Side-chain swaps in an antibody Fv against a glyoxalase-family protein

The site on this glyoxalase/bleomycin resistance protein/dioxygenase mixed many glutamates with several arginines and a patch of methionines and aromatic rings. The chemical problem was to cover the nonpolar surface while offering partners to charges of both signs, which are costly to take out of water.

Target sequence: MTANTTTATETEAALNIDGEHIFHLAIPTDDIDAAEAFYIDGMGAKKARRKDDRLTMDFYGDQIVCHKASPEDIDEDVTMYPRHFGMTFTDEADFEALVERAETHDLPFFEEPMRRFEGEHDEHRTFFLRDPSNNLLEFKWYENNENMY

Starting Fv: VH: DVQLQESGPSLVKPSQTLSLTCSVTGDTDGVQTLSWIRKFPGNRLEYMGFVDFEGEAEYNPSLKSRISITRDTSKNQYYLDLNSVTTEDTATYYCANQIAEYWGQGTLVTVSA VL: DIVLTQSPATLSVTPGNSVSLSCRASQSVSRYFHWYQQKSHESPRLLIKYISKLESGIPSRFSGSGSGTDFTLSINSVETEDFGMYFCQQSYSLPWTFGGGTKLEIK

Computed backbone of the complex, before any changes:
Amino acid sequence: MTANTTTATETEAALNIDGEHIFHLAIPTDDIDAAEAFYIDGMGAKKARRKDDRLTMDFYGDQIVCHKASPEDIDEDVTMYPRHFGMTFTDEADFEALVERAETHDLPFFEEPMRRFEGEHDEHRTFFLRDPSNNLLEFKWYENNENMY
Amino acid sequence: DVQLQESGPSLVKPSQTLSLTCSVTGDTDGVQTLSWIRKFPGNRLEYMGFVDFEGEAEYNPSLKSRISITRDTSKNQYYLDLNSVTTEDTATYYCANQIAEYWGQGTLVTVSA
Amino acid sequence: DIVLTQSPATLSVTPGNSVSLSCRASQSVSRYFHWYQQKSHESPRLLIKYISKLESGIPSRFSGSGSGTDFTLSINSVETEDFGMYFCQQSYSLPWTFGGGTKLEIK
């Protein structure tokens, strides 16, 4: 049982993870009830469990945990840099479904849907939502899925 | 509340560069992508282009060879440069946010010898 | 470019009556369709975004409907302050385009 050996003088292959895995992210919230309303009722993510100090959700197949934080730990002056998170959809219909849901549930857009780099290799559509604790979420769909990487 | 205001010359000679500034005041976080739109005599509106939240610009292809839209986030100012103007560029020029909830008051620019 | 064709070009109406303004796109713009009003000597004002979402502060007598390529702005019981130009706009594909406008005027 020797580890995979690469030659020291050649490019080493990236680590290949063969098993199933999901992404995990923890984000702060200063109001768990508002977070549940935004993510579960508004965005249609699936509630996994809730405790006094956290809400765990199935976020379109990945795990997001909202951790209760003090109000002073929540940024009041938000910009999309350096931090935002979200989802790149591979199906345009899923992207459009979330846009429609955001409109019908009055979810606050930080940036309205727009097309970027139209006609170019990395052409994609994007929008941003702002959650109740000023976390910024970006959702994308690439015109050509092969170009998302 | 967000306020947008255009400033620049009201008269430009043919072949010169038209340069306008849009100043954003109030809740400046409400403007991440800024657009330039112009209204010609006869009530035709034309979307000129925008500079987005990453500073990348997208232009109307009909203007792409002579337009530049840029920003200075430290001043909350956005700039339009339109090169090689002709009398056909006479219009009222507006800055606006994306899906133009907020509009500047507009500035009439006349291109005349 | 996606061409937006507004009809009629001019619509004369007596205050109190209802009207509908039409906008047709040369190809589908999905839900990325918006309506603006512009009165004399004023900047354009967003009325409705995403086909039917009424903007804050816009009277409920305004409504939008349609899908894909055919869109309608309706004004129930027109008031004197409603006279002016109305423009449709698509934000589906660059360049974003406006319709040619419909002038709403007193009959």

All structures were computed, and every effect came from comparing predictions, not measurements. Binder residues are marked VH or VL, and unmarked residues belong to the target. Numbering runs sequentially along each chain, not by an antibody scheme. Each mutant was made from, and compared with, the working design, meaning the best so far, which was initially the starting Fv.

VH D29R, in CDR-H1, was predicted to be harmless but no help, and was not kept. The aspartate had sat near the like charge of Asp77. Arginine hydrogen-bonded to the backbone of Glu76 but approached Arg130, perhaps trading one repulsion for another.

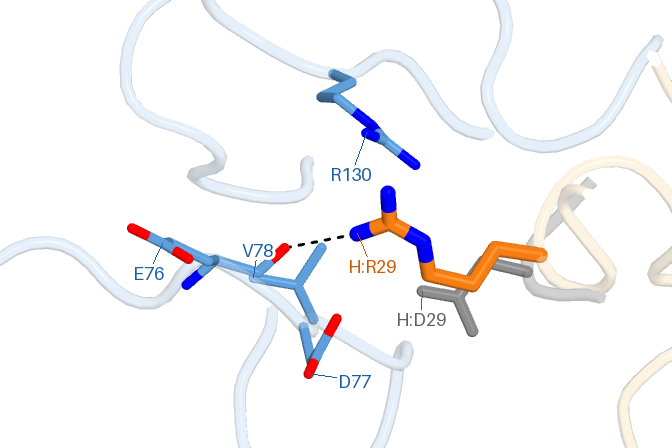
VH D29R with Glu76, Asp77, Val78 and Arg130; close-ups show the old side chain in gray, the new one in orange and target residues in blue. Only one of the repeated predictions is pictured each time, with dashes for its possible hydrogen bonds; the discussion ignores those that don't recur across predictions.

VL Y50I+Y92R was predicted to bind far worse and was dropped. VL Tyr50, in CDR-L2, had lain against Glu103, Glu112 and Pro113 and hydrogen-bonded to Glu112, while the backbone of VL Tyr92, in CDR-L3, had bonded to Arg115. The mutant could not be placed reliably on the target, so there were no new contacts to read, and neither swap could be singled out.

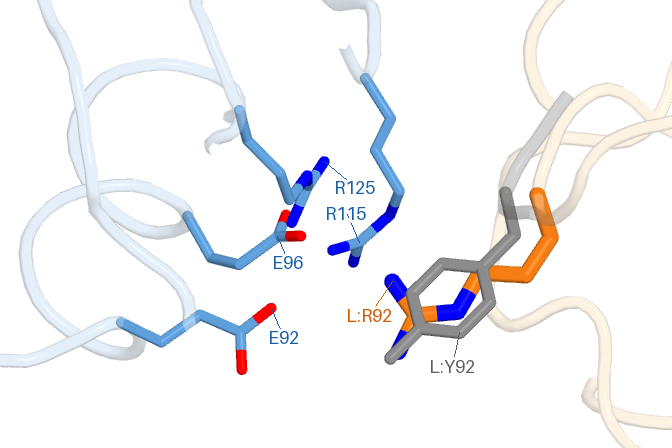
VL Y92R with Glu92, Glu96, Arg115 and Arg125.

VL Y50F+S93G left predicted affinity about level and was set aside. Phenylalanine still rested on Glu112 and Pro113 but lost the Glu103 contact and, lacking a hydroxyl, the hydrogen bond to Glu112. Glycine in CDR-L3 gave up the serine's bond to Glu118. Neither hydrogen bond seemed essential.

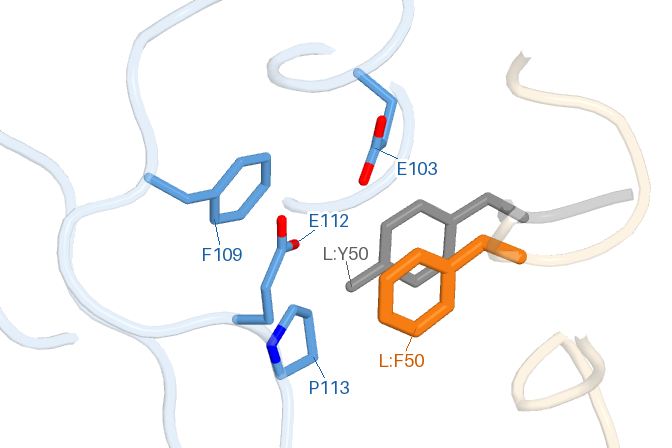
VL Y50F with Glu103, Phe109, Glu112 and Pro113.

VL Y50R came out ahead in the prediction and became the working design. Where tyrosine had offered a ring and a neutral hydrogen bond, arginine formed salt bridges with Glu103 and Glu112. Nearby, VL Arg31 gained a bridge to Glu100. A flexible cation plausibly suited this acidic patch, although removing the ring could also have mattered.

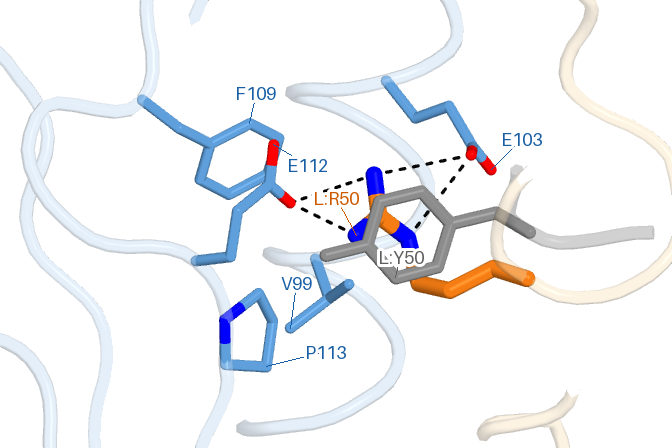
VL Y50R with Val99, Glu103, Glu112 and Pro113.

The predicted effect of VH T33S+D52S was neutral, and the pair was not kept. In CDR-H1, serine preserved the threonine's hydrogen bond to Glu111. In CDR-H2, the other serine only grazed Arg116, where aspartate had made a salt bridge. New packing of VH Phe53 on Tyr81 and VL Trp96 on Met114 may have offset that loss.

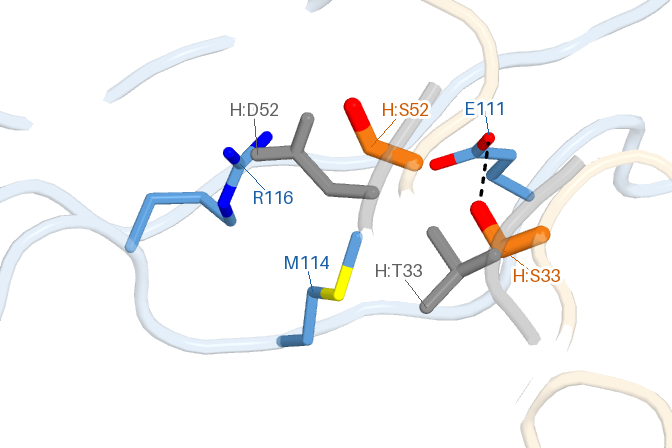
VH T33S+D52S with Glu111, Met114 and Arg116.

With VH E58Q + VL W96Y, predicted affinity increased, and both swaps were carried forward. VH Glu58, in CDR-H2, had touched Arg116 and bonded to the backbone of Phe117. Glutamine lay against Phe117 and Glu118 and bonded to both backbones. An uncharged amide, able to donate as well as accept hydrogen bonds, probably fitted this acidic loop more easily. In CDR-L3, VL Trp96 had lacked a steady contact and tyrosine merely brushed Arg115, but the two contributions were not separated.

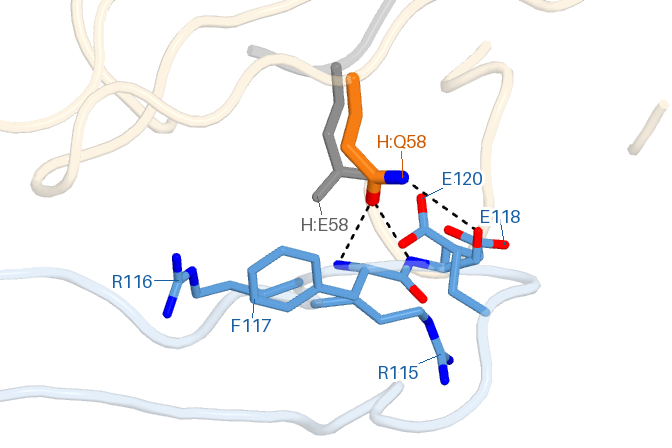
VH E58Q with Arg116, Phe117, Glu118 and Glu120.

VH Q98N + VL R31I was predicted to be helpful and joined the working design. In CDR-H3, glutamine had bonded to the backbones of Glu112 and Pro113. The shorter asparagine kept the first bond and exchanged the second for one to Glu111. In CDR-L1, isoleucine gave up the arginine's salt bridges with Glu96 and Glu100 and simply leaned on Glu96, which gained a hydrogen bond from VL Ser30. A closer fit may have outweighed the lost charge pairs, though either swap could have been responsible.

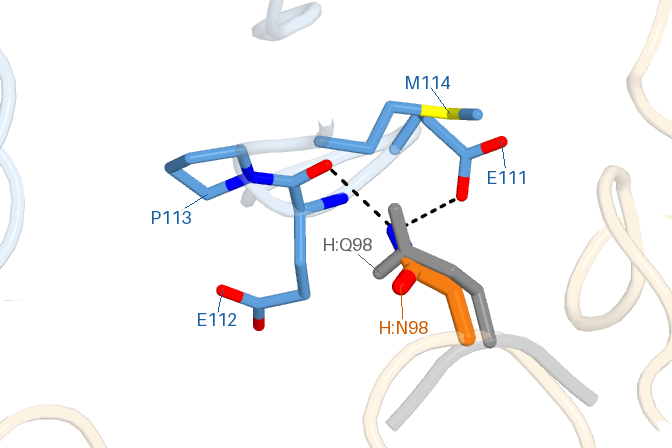
VH Q98N with Glu111, Glu112, Pro113 and Met114.

VL S30G made no real difference in the prediction and was not adopted. Glycine lost the newly formed hydrogen bond to Glu96 and found no stable contact of its own, suggesting that the bond was worth little.

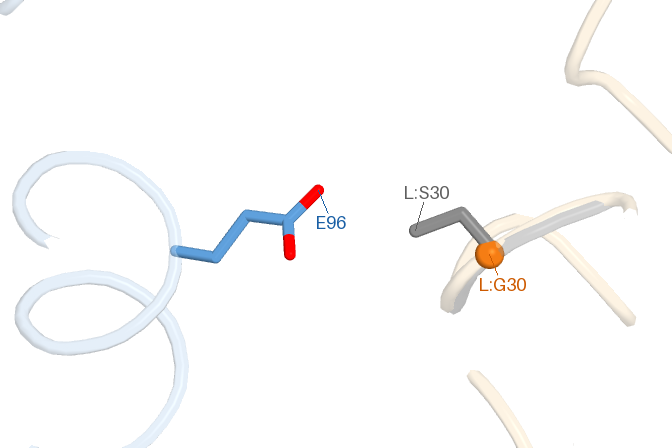
VL S30G with Glu96.

VL S30D was predicted to be harmless, and the working design stayed as it was. Aspartate replaced the same hydrogen bond with a negative charge close to Glu92 and Glu96. The contacts did not explain why this went unpenalized, although water may have screened the charges.

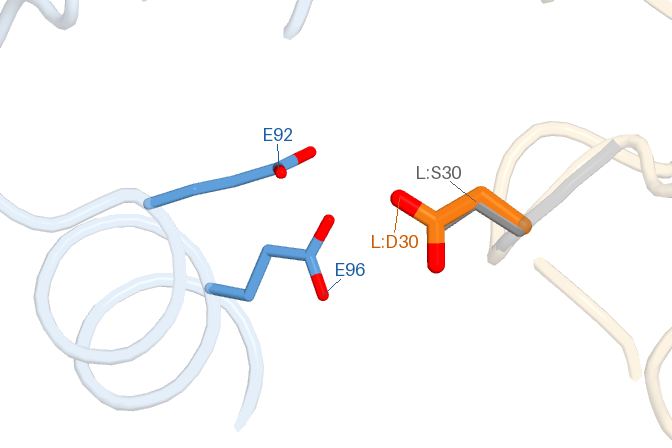
VL S30D with Glu92 and Glu96.

VL R50L+S91E came out about even in the prediction and was not kept. Leucine stayed against Glu103 and Pro113 without the arginine's salt bridges, while glutamate in CDR-L3 skimmed Arg125 as serine had. An unfavorable approach of VH Glu101 to Glu112 also disappeared. In this pairing at least, VL position 50 did not seem to need a positive charge.

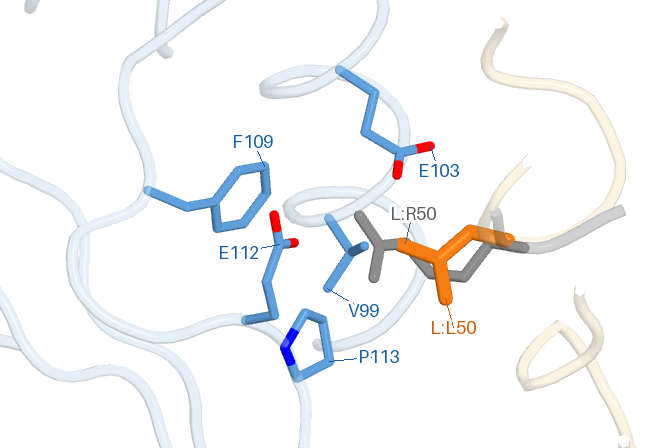
VL R50L with Val99, Glu103, Glu112 and Pro113.

For VL S93K+Y96S the predicted effect was negative, and the mutant was discarded. Lysine lost the serine's hydrogen bond to Glu118 and made no salt bridge in return. Serine at VL position 96 lost the tyrosine's faint contacts with Arg115 and Glu118. Since glycine had earlier been tolerated at VL position 93, the lysine's bulk or charge, or the missing ring, seemed likelier causes than the lost bond.

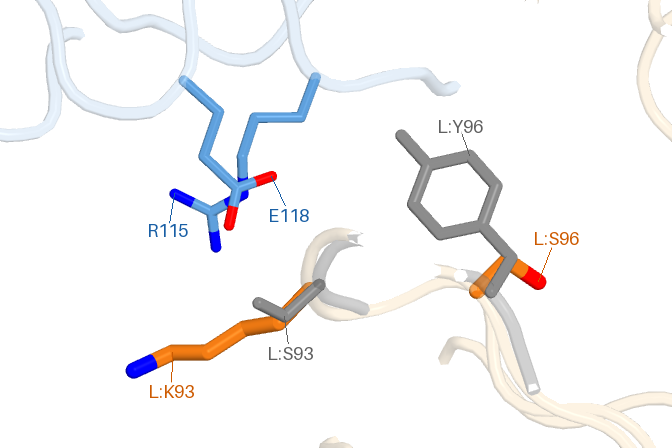
VL S93K+Y96S with Arg115 and Glu118.

VH D52T+E54K was predicted to be harmful and was dropped. Both CDR-H2 carboxylates had formed salt bridges with Arg116. Threonine now scarcely reached Met114, and lysine rested on Tyr81 without the glutamate's hydrogen bond to it. VH Glu56 picked up a bridge to Arg116, but VH Phe53 lost its packing with Glu111, Met114 and Arg116. The acidic flanks probably helped to seat that ring as well as pairing with the arginine.

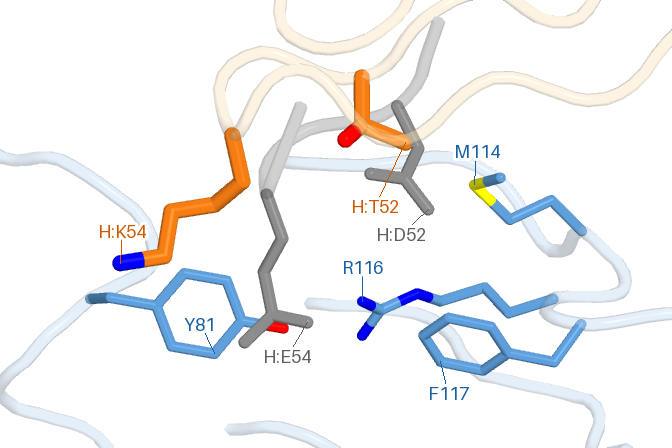
VH D52T+E54K with Tyr81, Met114, Arg116 and Phe117.

With VL S91G+Y92F, predicted affinity held steady, and neither swap was kept. Glycine, like serine, made only glancing contact with Arg125. Phenylalanine retained the tyrosine's hydrogen bonds to Arg115 and Arg125 and added packing on Arg125. Those bonds came from the binder's backbone, which would explain why the hydroxyl was dispensable.

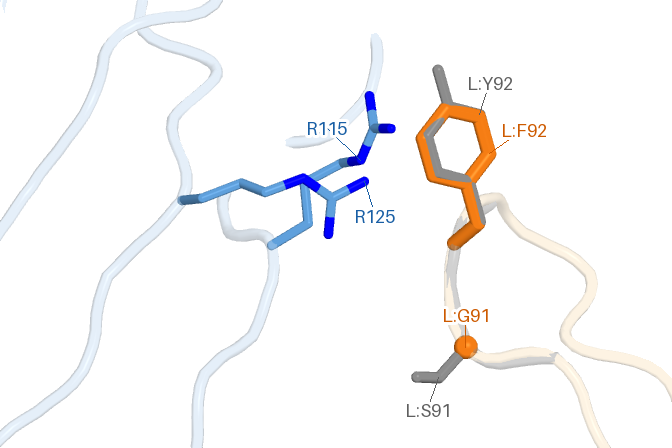
VL S91G+Y92F with Arg115 and Arg125.

VH Q32R, in CDR-H1, was predicted to bind no better or worse and was set aside. Arginine kept the glutamine's contacts with Met80 and Phe110 and added a bond to the Phe110 backbone. It also brought positive charge near Arg130, which lost the salt bridge it had by then formed with VH Asp29. Gain and loss may have canceled.

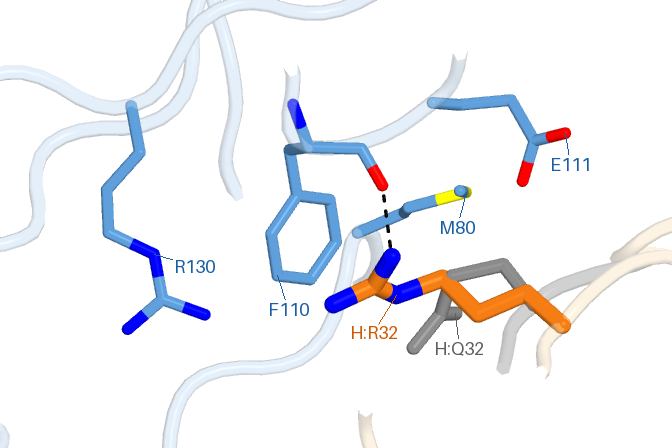
VH Q32R with Met80, Phe110, Glu111 and Arg130.

VH D29F+Q32I had a neutral predicted effect and was not adopted. Phenylalanine gave up the bridge to Arg130 for marginal contacts with Val78, Phe110 and Arg130, and isoleucine did not maintain the glutamine's packing on Met80 and Phe110. These two positions appeared to contribute little.

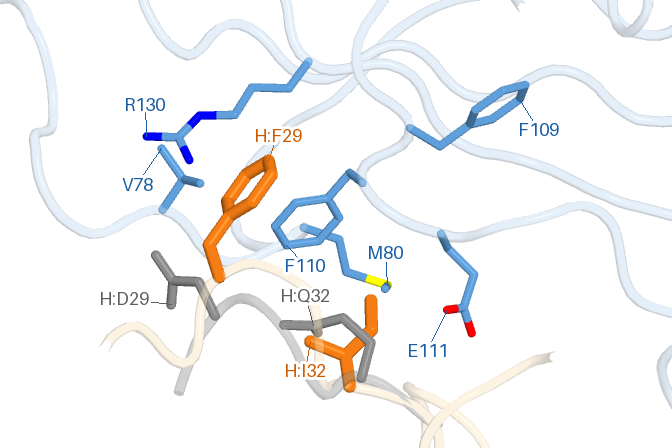
VH D29F+Q32I with Val78, Met80, Phe110 and Arg130.

VL R50Y, a return to the starting residue, came out behind in the prediction, so arginine stayed. Tyrosine lay against Glu103 and Pro113 and hydrogen-bonded to Glu112, but the arginine's salt bridges and Val99 contact were gone. A new bridge from VL Lys49 to Glu103 apparently did not compensate. The preference for arginine over tyrosine thus held in both backgrounds.

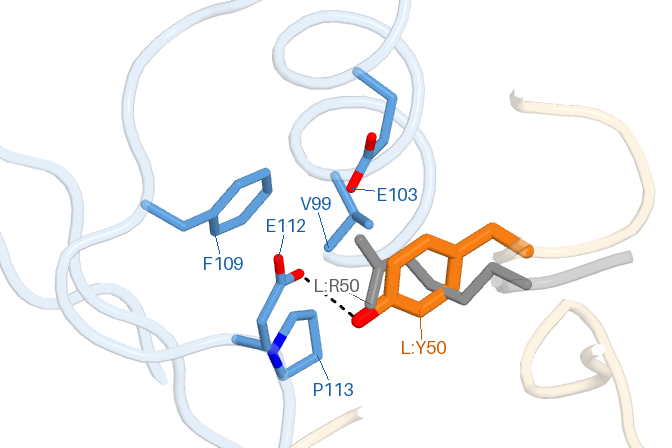
VL R50Y with Val99, Glu103, Glu112 and Pro113.

The best design overall carried VH E58Q+Q98N and VL R31I+Y50R+W96Y. It was predicted to bind far better than the starting Fv, and its interface was modelled with confidence.

Final Fv: VH: DVQLQESGPSLVKPSQTLSLTCSVTGDTDGVQTLSWIRKFPGNRLEYMGFVDFEGEAQYNPSLKSRISITRDTSKNQYYLDLNSVTTEDTATYYCANNIAEYWGQGTLVTVSA VL: DIVLTQSPATLSVTPGNSVSLSCRASQSVSIYFHWYQQKSHESPRLLIKRISKLESGIPSRFSGSGSGTDFTLSINSVETEDFGMYFCQQSYSLPYTFGGGTKLEIK

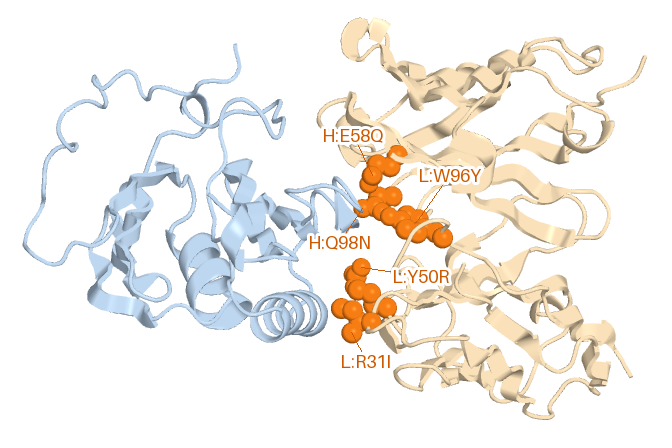
The whole final complex, with the target in pale blue, the binder in pale orange and side chains that differ from the start as orange spheres.

On the VH side, the predictions favored a nonpolar center with acidic flanks. VH Phe50 and VH Phe53, neither of which was varied, covered Met114, with the latter also reaching Met80, Tyr81 and Phe128. VH Asp52 and VH Glu54 paired with Arg116. Neutral amides were favored at VH positions 58 and 98, where they bonded to the target's backbone, though each arrived with a VL partner, tyrosine at 96 and isoleucine at 31 respectively, that may share the credit.

On the VL side, the clearest preference was for arginine over tyrosine at position 50, facing Glu103 and Glu112, although leucine did as well when paired with VL Glu91. Tyrosine and phenylalanine both served at VL position 92. VL position 30 and VH positions 29 and 32 tolerated very different side chains without benefit. The combinations to avoid, by these predictions, were threonine and lysine in place of the acids around Arg116, VL Lys93 with VL Ser96, and above all VL Ile50 with VL Arg92.